# Mutating a nanobody against an HK97 gp10 family phage protein

The starting design was a nanobody modelled against an HK97 gp10 family phage protein, reaching across a helical surface and the loop beside it.

Target: MSIVQIDSLADAINQELSLYSASVTKKTKSNVDKVSKEVDEEIKKHITFKQPTGKYVKAFRINNSYEGPFTKRKTWHVKSPYYRLTHLLEKGHALAGGGRTKAYPHIKYGEDLAKKRMEQLTKEAVQGD

Starting nanobody: QVQLVESGGGSVQAGGSLRLSCAASGSTFSILMMGWFRQAPGKEREGVAALTRLIGMTYYADSVKGRFTVSLDNAKNTVYLQMNSLKPEDTALYYCAALVDISDDPDTPVYLHYWGQGTQVTVSA

This is the structural model for those sequences.
Amino acid sequence: MSIVQIDSLADAINQELSLYSASVTKKTKSNVDKVSKEVDEEIKKHITFKQPTGKYVKAFRINNSYEGPFTKRKTWHVKSPYYRLTHLLEKGHALAGGGRTKAYPHIKYGEDLAKKRMEQLTKEAVQGD
Amino acid sequence: QVQLVESGGGSVQAGGSLRLSCAASGSTFSILMMGWFRQAPGKEREGVAALTRLIGMTYYADSVKGRFTVSLDNAKNTVYLQMNSLKPEDTALYYCAALVDISDDPDTPVYLHYWGQGTQVTVSA
């Protein structure tokens, strides 16, 4: 796992929400921007391995992957060449001579936060303030 | 392809020190980890120390923590193992190893392992 998607809900749900308010659409898109930053910070919080140079964290990126009339998606990822480390760090690896490198889950916490926060903030946007 | 050549083995009295070197050549840019394994007569091969090339993160076996230090010279593609406070139970054939990812797909790594021929370390009482 090398990426985290931050998505403003399924298209069918967003289409229904847009029939009721352009304000809800605007809020849900703004929430994608907000949560994408929260994901980046949450992943950084869960880094427990030592980083002598900080190059791995400096390689974190957030891209605008899609924006349509009713929906928005941002993607958190690790840029080249450091993305090759994500699986090794997240899951560990069986050593050819025996044993296994320790796993350091960090990206999973960002994924879990994205799901939880988008659900929460979408409910708030639909209910109004 | 990656080739690994170890050096620096030898005999030393207990409490002494040795420094092993492993020079990598070939397609070294694809190396993710380099490290050291050892095998004593009648025992299974065990991991000793390793590091990630791109970020310098280190791993140590419990039996060597505080005594051994792994390091990398990126300019020379050479990994070192500084072995201090050596004990007779450290006697073994020491191998350098490299982990390479040949995949273009970030979600599906394909790992290959490369080994050196080994260098003997003998610690006498």

Residues are numbered sequentially along each chain, without an antibody scheme. The binder's CDR2 laid L54, I55 and M57 on a hydrophobic patch formed by target F49, Y82, L85, L89 and Y104. In CDR3, D101 made a salt bridge with target R84, while H113 joined framework residues F37 and W115 against the target's H93–G97 loop.

All structures and mutation effects came from computation, with no experimental measurement. Each trial was compared with the reference, the best design up to that point.

## Trial 1: P109F, H113A

The CDR3 mutations P109F and H113A were predicted to weaken binding. P109 had rested on target H87, and H113 had hydrogen-bonded to target H93. The variant could not be placed reliably, perhaps because it lost proline's rigidity or histidine's bond.

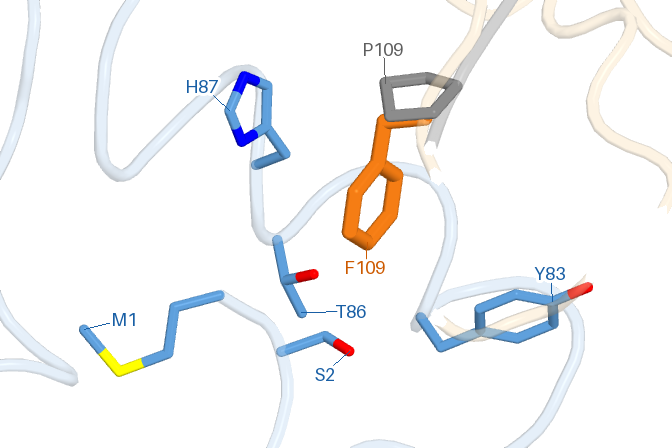
P109F near target Y83 and H87, with the old side chain gray, the new one orange and target residues blue. Dashes in these pictures mark polar contacts in a single prediction; the description keeps to bonds found in a majority of the models.

## Trial 2: S103E, Y111H

With S103E and Y111H in CDR3, the design came out behind in the prediction. S103 had made a backbone hydrogen bond to target R84, and Y111 had covered target H87 and H93. Histidine offers less packing surface, though the new pose was too uncertain to confirm that explanation.

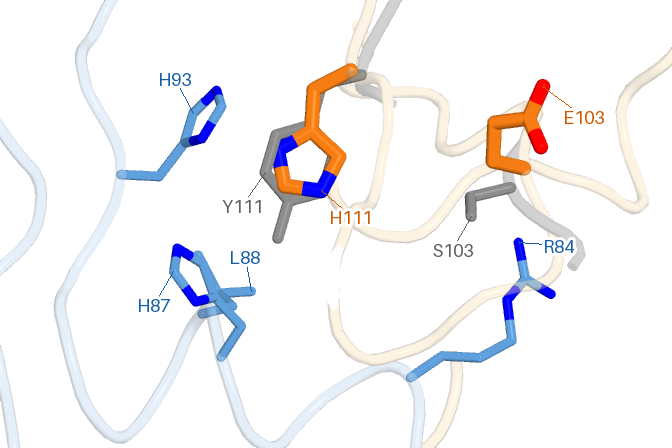
Y111H and S103E with target R84, H87 and H93.

## Trial 3: Y59T, Y111H, H113W

Combining Y59T, Y111H and H113W made binding less likely, by the model. The mutations replaced the CDR2 ring touching target T101 and both CDR3 rings touching target H93. No dependable pose emerged to separate their effects.

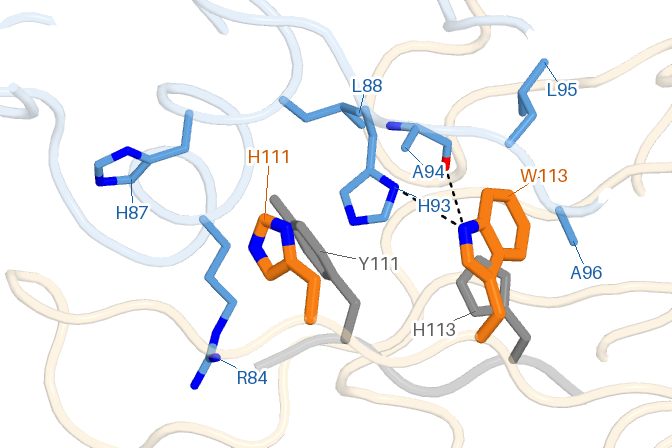
H113W and Y111H with target H87, H93 and A96.

## Trial 4: Y59E, D107Y

Y59E and D107Y were predicted to boost binding, and this variant became the reference. In CDR2, E59 exchanged tyrosine's contact with target T101 for a hydrogen bond to target Y104, whose hydroxyl suits a carboxylate partner. In CDR3, Y107 gave up aspartate's hydrogen bonds to target S2 and lay against the hydrophobic target I3. Either exchange could have supplied the gain.

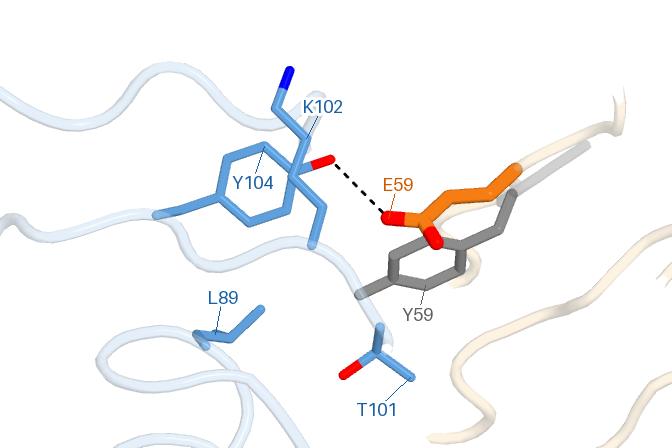
Y59E with target T101, K102 and Y104.

## Trial 5: G56Y, M57L

After G56Y and M57L in CDR2, predicted affinity was higher, so both were kept. L57 retained methionine's contacts with target F49 and Y104 and met K50 in place of L89, which binder I55 now reached. Leucine is hydrophobic but less flexible than methionine, which may have suited this patch. Binder position 56 only grazed target P52, before and after.

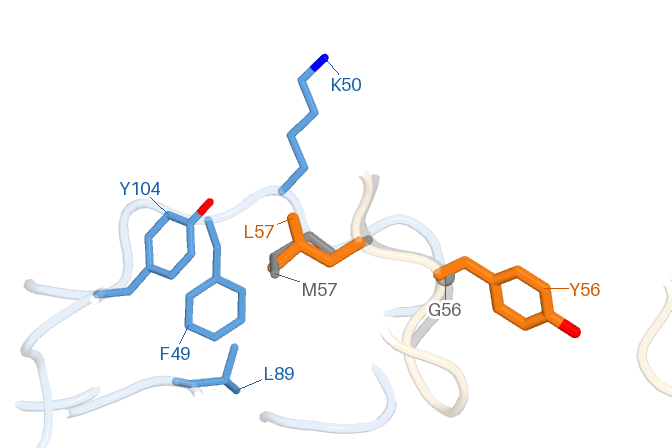
M57L and G56Y with target F49, K50, L89 and Y104.

## Trial 6: E59Y, H113Y

The reversion E59Y, paired with H113Y, was predicted to diminish binding. Y59 touched target T101 and K102 but lacked glutamate's bond to Y104. Y113 hydrogen-bonded to target H93, while losing the contact with L95 and the bond to the A96 backbone that histidine made in the reference. The new contacts apparently did not repay these losses.

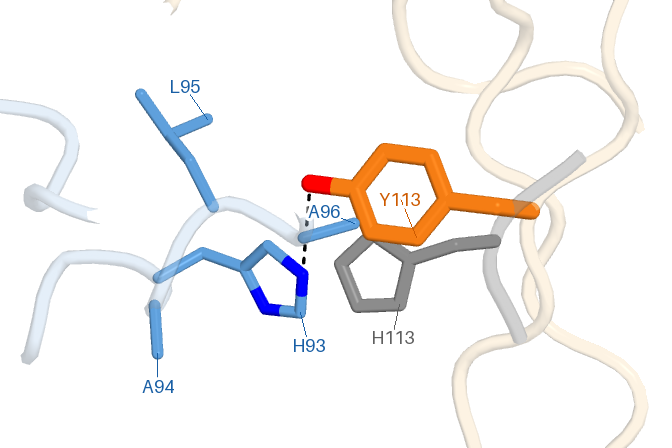
H113Y with target H93, L95 and A96.

## Trial 7: M33V, L57V, H113L

A variant carrying M33V, L57V and H113L came out behind in the prediction. In CDR1, V33 no longer reached target T101. V57 kept target F49 but lost K50 and Y104, and L113 kept target L95 but lost H93 and A96. Trimming several side chains at once probably left the interface underfilled.

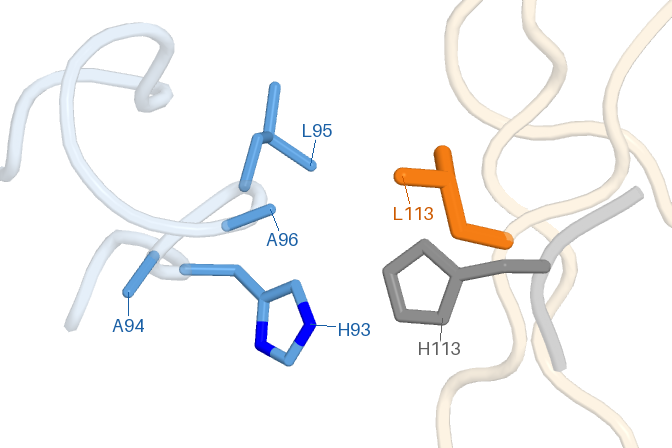
H113L with target H93, L95 and A96.

## Trial 8: L32Y, I55L

L32Y in CDR1 and I55L in CDR2 were predicted to weaken binding greatly. L32 had nestled against target R84, L85 and L88, and I55 against target Y56, Y82, L85 and L89. The model found no convincing arrangement for the variant, suggesting that at least one of these sites was sensitive to size or branching.

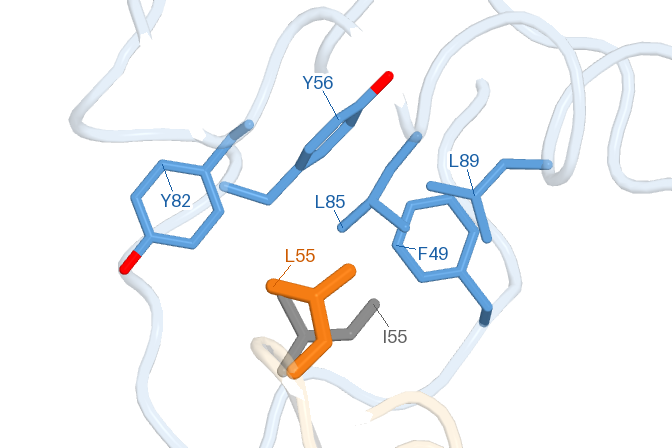
I55L with target Y56, Y82, L85 and L89.

## Trial 9: Y56Q, P106S

With Y56Q and P106S, predicted affinity was lower. Binder position 56 stayed at the fringe, near target P52. In CDR3, serine lost proline's backbone hydrogen bond to target S2 and most of its contact with Y83, possibly by loosening the loop. New bonds from binder D105 to target Y83 and R84 did not rescue the design.

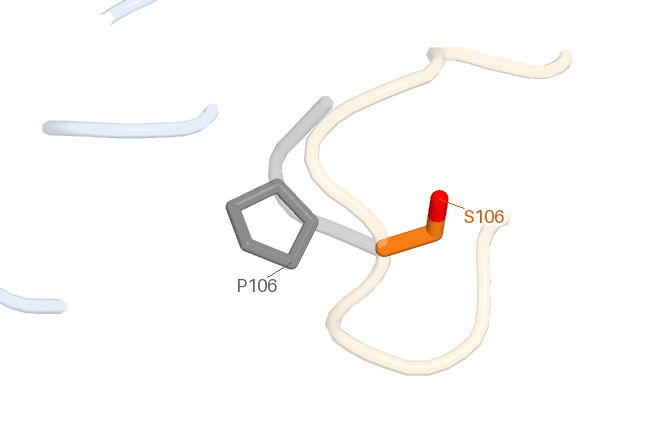
P106S, with the old binder laid onto the new pose and no target residue close enough to draw.

## Trial 10: E59K, P106R

E59K and P106R left the design far less likely to bind, by the model, and its placement was unreliable. Lysine could not accept a hydrogen bond from target Y104 as glutamate could, and arginine replaced the compact ring beside target Y83. Repulsion from target R84 and K102 may also have contributed.

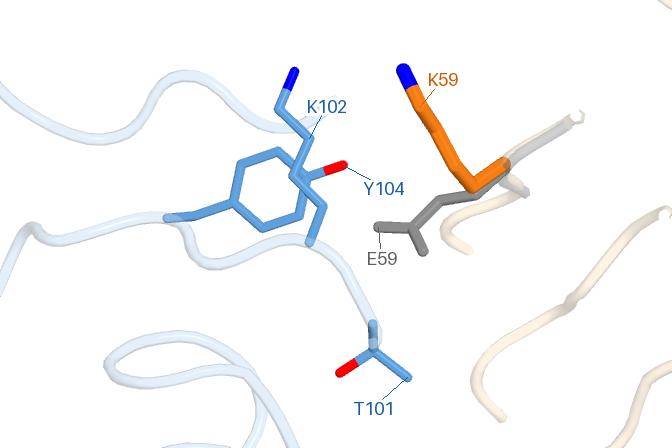
E59K, with the variant laid onto the earlier design's pose, near target T101, K102 and Y104.

## Trial 11: L57V, Y107D

Together, L57V and Y107D were predicted to diminish binding. V57 held target F49 and Y104 but again lost K50, consistent with valine being too short. D107 traded tyrosine's contact with target I3 for hydrogen bonds to M1 and S2. Added hydrogen bonds need not pay off, since polar groups must shed water to form them.

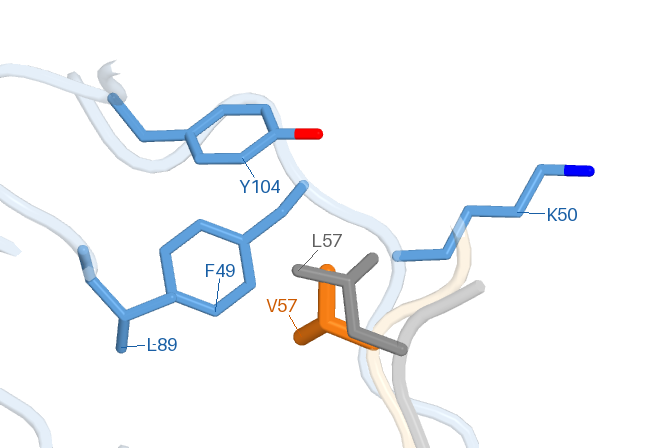
L57V with target F49, K50 and Y104.

## Trial 12: L57M, D101R

L57M with D101R came out far behind in the prediction. M57 simply resumed its original contacts with target F49, L89 and Y104. R101 touched target R84 and bonded to its backbone, but the salt bridge was gone, as was binder S103's bond to that residue. Replacing an opposite charge with a like one was the likelier cause.

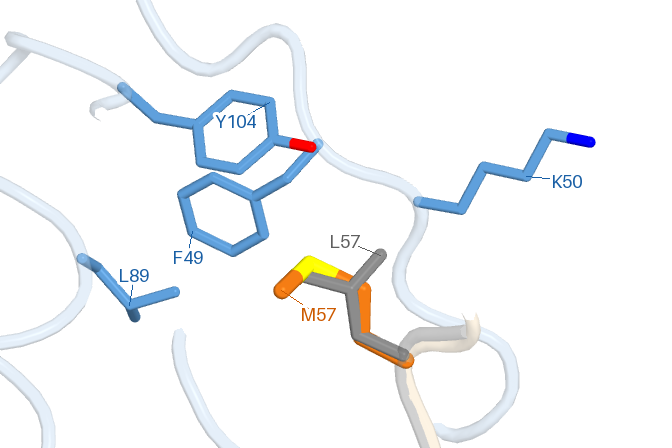
L57M with target F49, K50, L89 and Y104.

## Trial 13: M33V, T52F

M33V and T52F were predicted to strengthen binding, and both entered the reference. In CDR2, T52 had touched target L85, whereas F52 spread its ring over target L88 and L89. V33 left target T101 and only brushed L88. M33V had also appeared in an unfavorable combination, so its value may have depended on making room for phenylalanine.

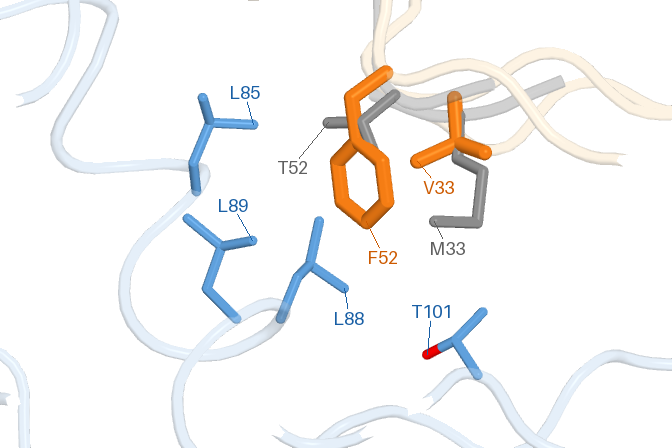
T52F and M33V with target L85, L88, L89 and T101.

## Trial 14: T28I, F29S, H113I

The set T28I, F29S and H113I came out ahead in the prediction and was carried forward. Neither CDR1 position had a lasting target contact, before or after, so contacts did not explain their role. Position 113 shifted from target A96 to L95, a good hydrophobic partner for isoleucine. Binder V33 also reached target L95, and framework G47 formed a backbone hydrogen bond with target G98, suggesting a better-seated loop.

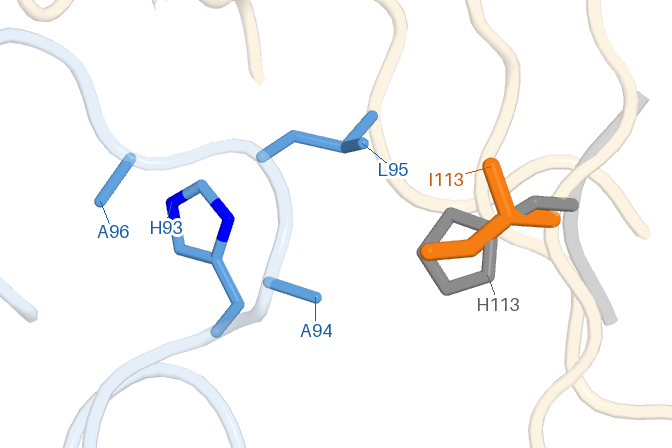
H113I with target H93, L95 and A96.

## Trial 15: F52W, A97V, Y111K

Following F52W, A97V and Y111K, predicted affinity was much lower. W52 covered target L85, L88 and L89 but lost phenylalanine's contact with H93. In CDR3, V97 lost target L95 and K111 lost target H87. Binder G47's backbone bond also disappeared, so added bulk may have displaced the target loop.

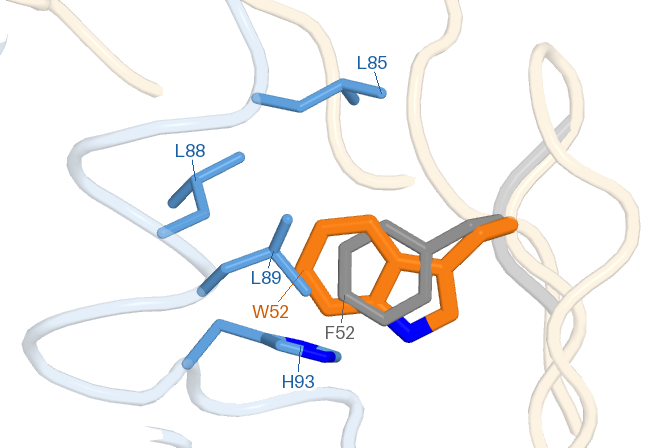
F52W with target L85, L88, L89 and H93.

## Trial 16: L57H, Y107Q

L57H and Y107Q were predicted to diminish binding sharply. H57 hydrogen-bonded to target Y104 but lost K50, while position 107 moved from target M1 to I3. Binder F52's contact and E59's bond with target H93 vanished, along with G47's backbone bond. A polar ring in the hydrophobic patch may have unsettled the neighboring fit.

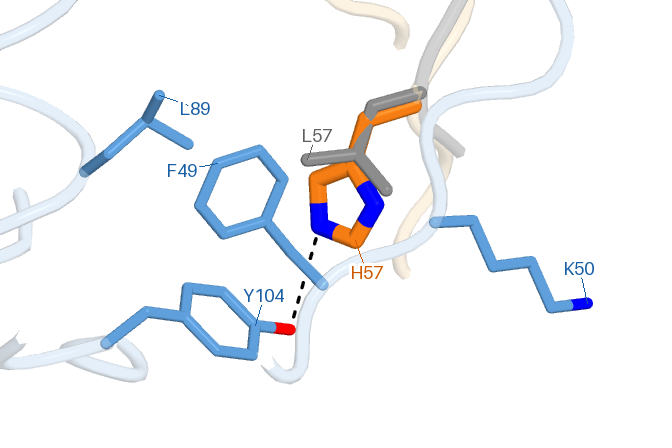
L57H with target F49, K50 and Y104.

## What the predictions favored

The best design came from trial 14 and was far ahead of the start in predicted binding. It carried T28I, F29S, M33V, T52F, G56Y, M57L, Y59E, D107Y and H113I.

Final nanobody: QVQLVESGGGSVQAGGSLRLSCAASGSISSILVMGWFRQAPGKEREGVAALFRLIYLTEYADSVKGRFTVSLDNAKNTVYLQMNSLKPEDTALYYCAALVDISDDPYTPVYLIYWGQGTQVTVSA

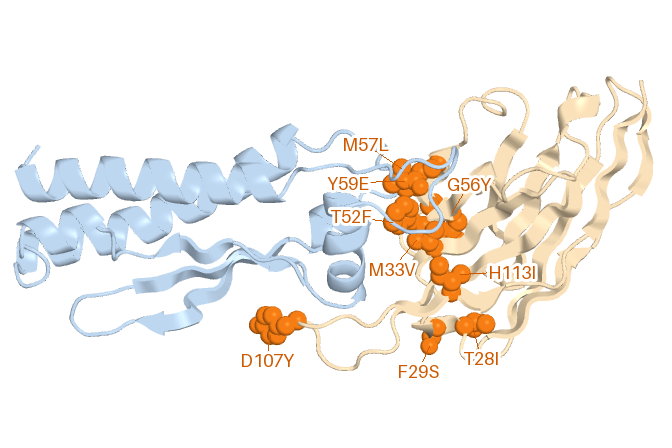
The final complex, with the target pale blue, the binder pale orange and side chains that differ from the start as orange spheres.

Because mutations always came in groups, preferences at single positions remained inferences. The predictions favored a hydrophobic core of binder L32, F52, L54, I55 and L57 over target F49, Y82, L85, L88 and L89, with the aromatic Y111 beside target H87. A second nonpolar cluster, binder V33, F37, A97, L99 and I113, surrounded target L95. Acidic side chains supplied polar anchors: D101 for target R84, and E59 for target H93 and Y104.

The predictions argued against positive charge at binder positions 59, 101, 106 or 111, short or polar residues at 57, larger side chains than leucine at 32 or phenylalanine at 52, and removal of the CDR3 prolines.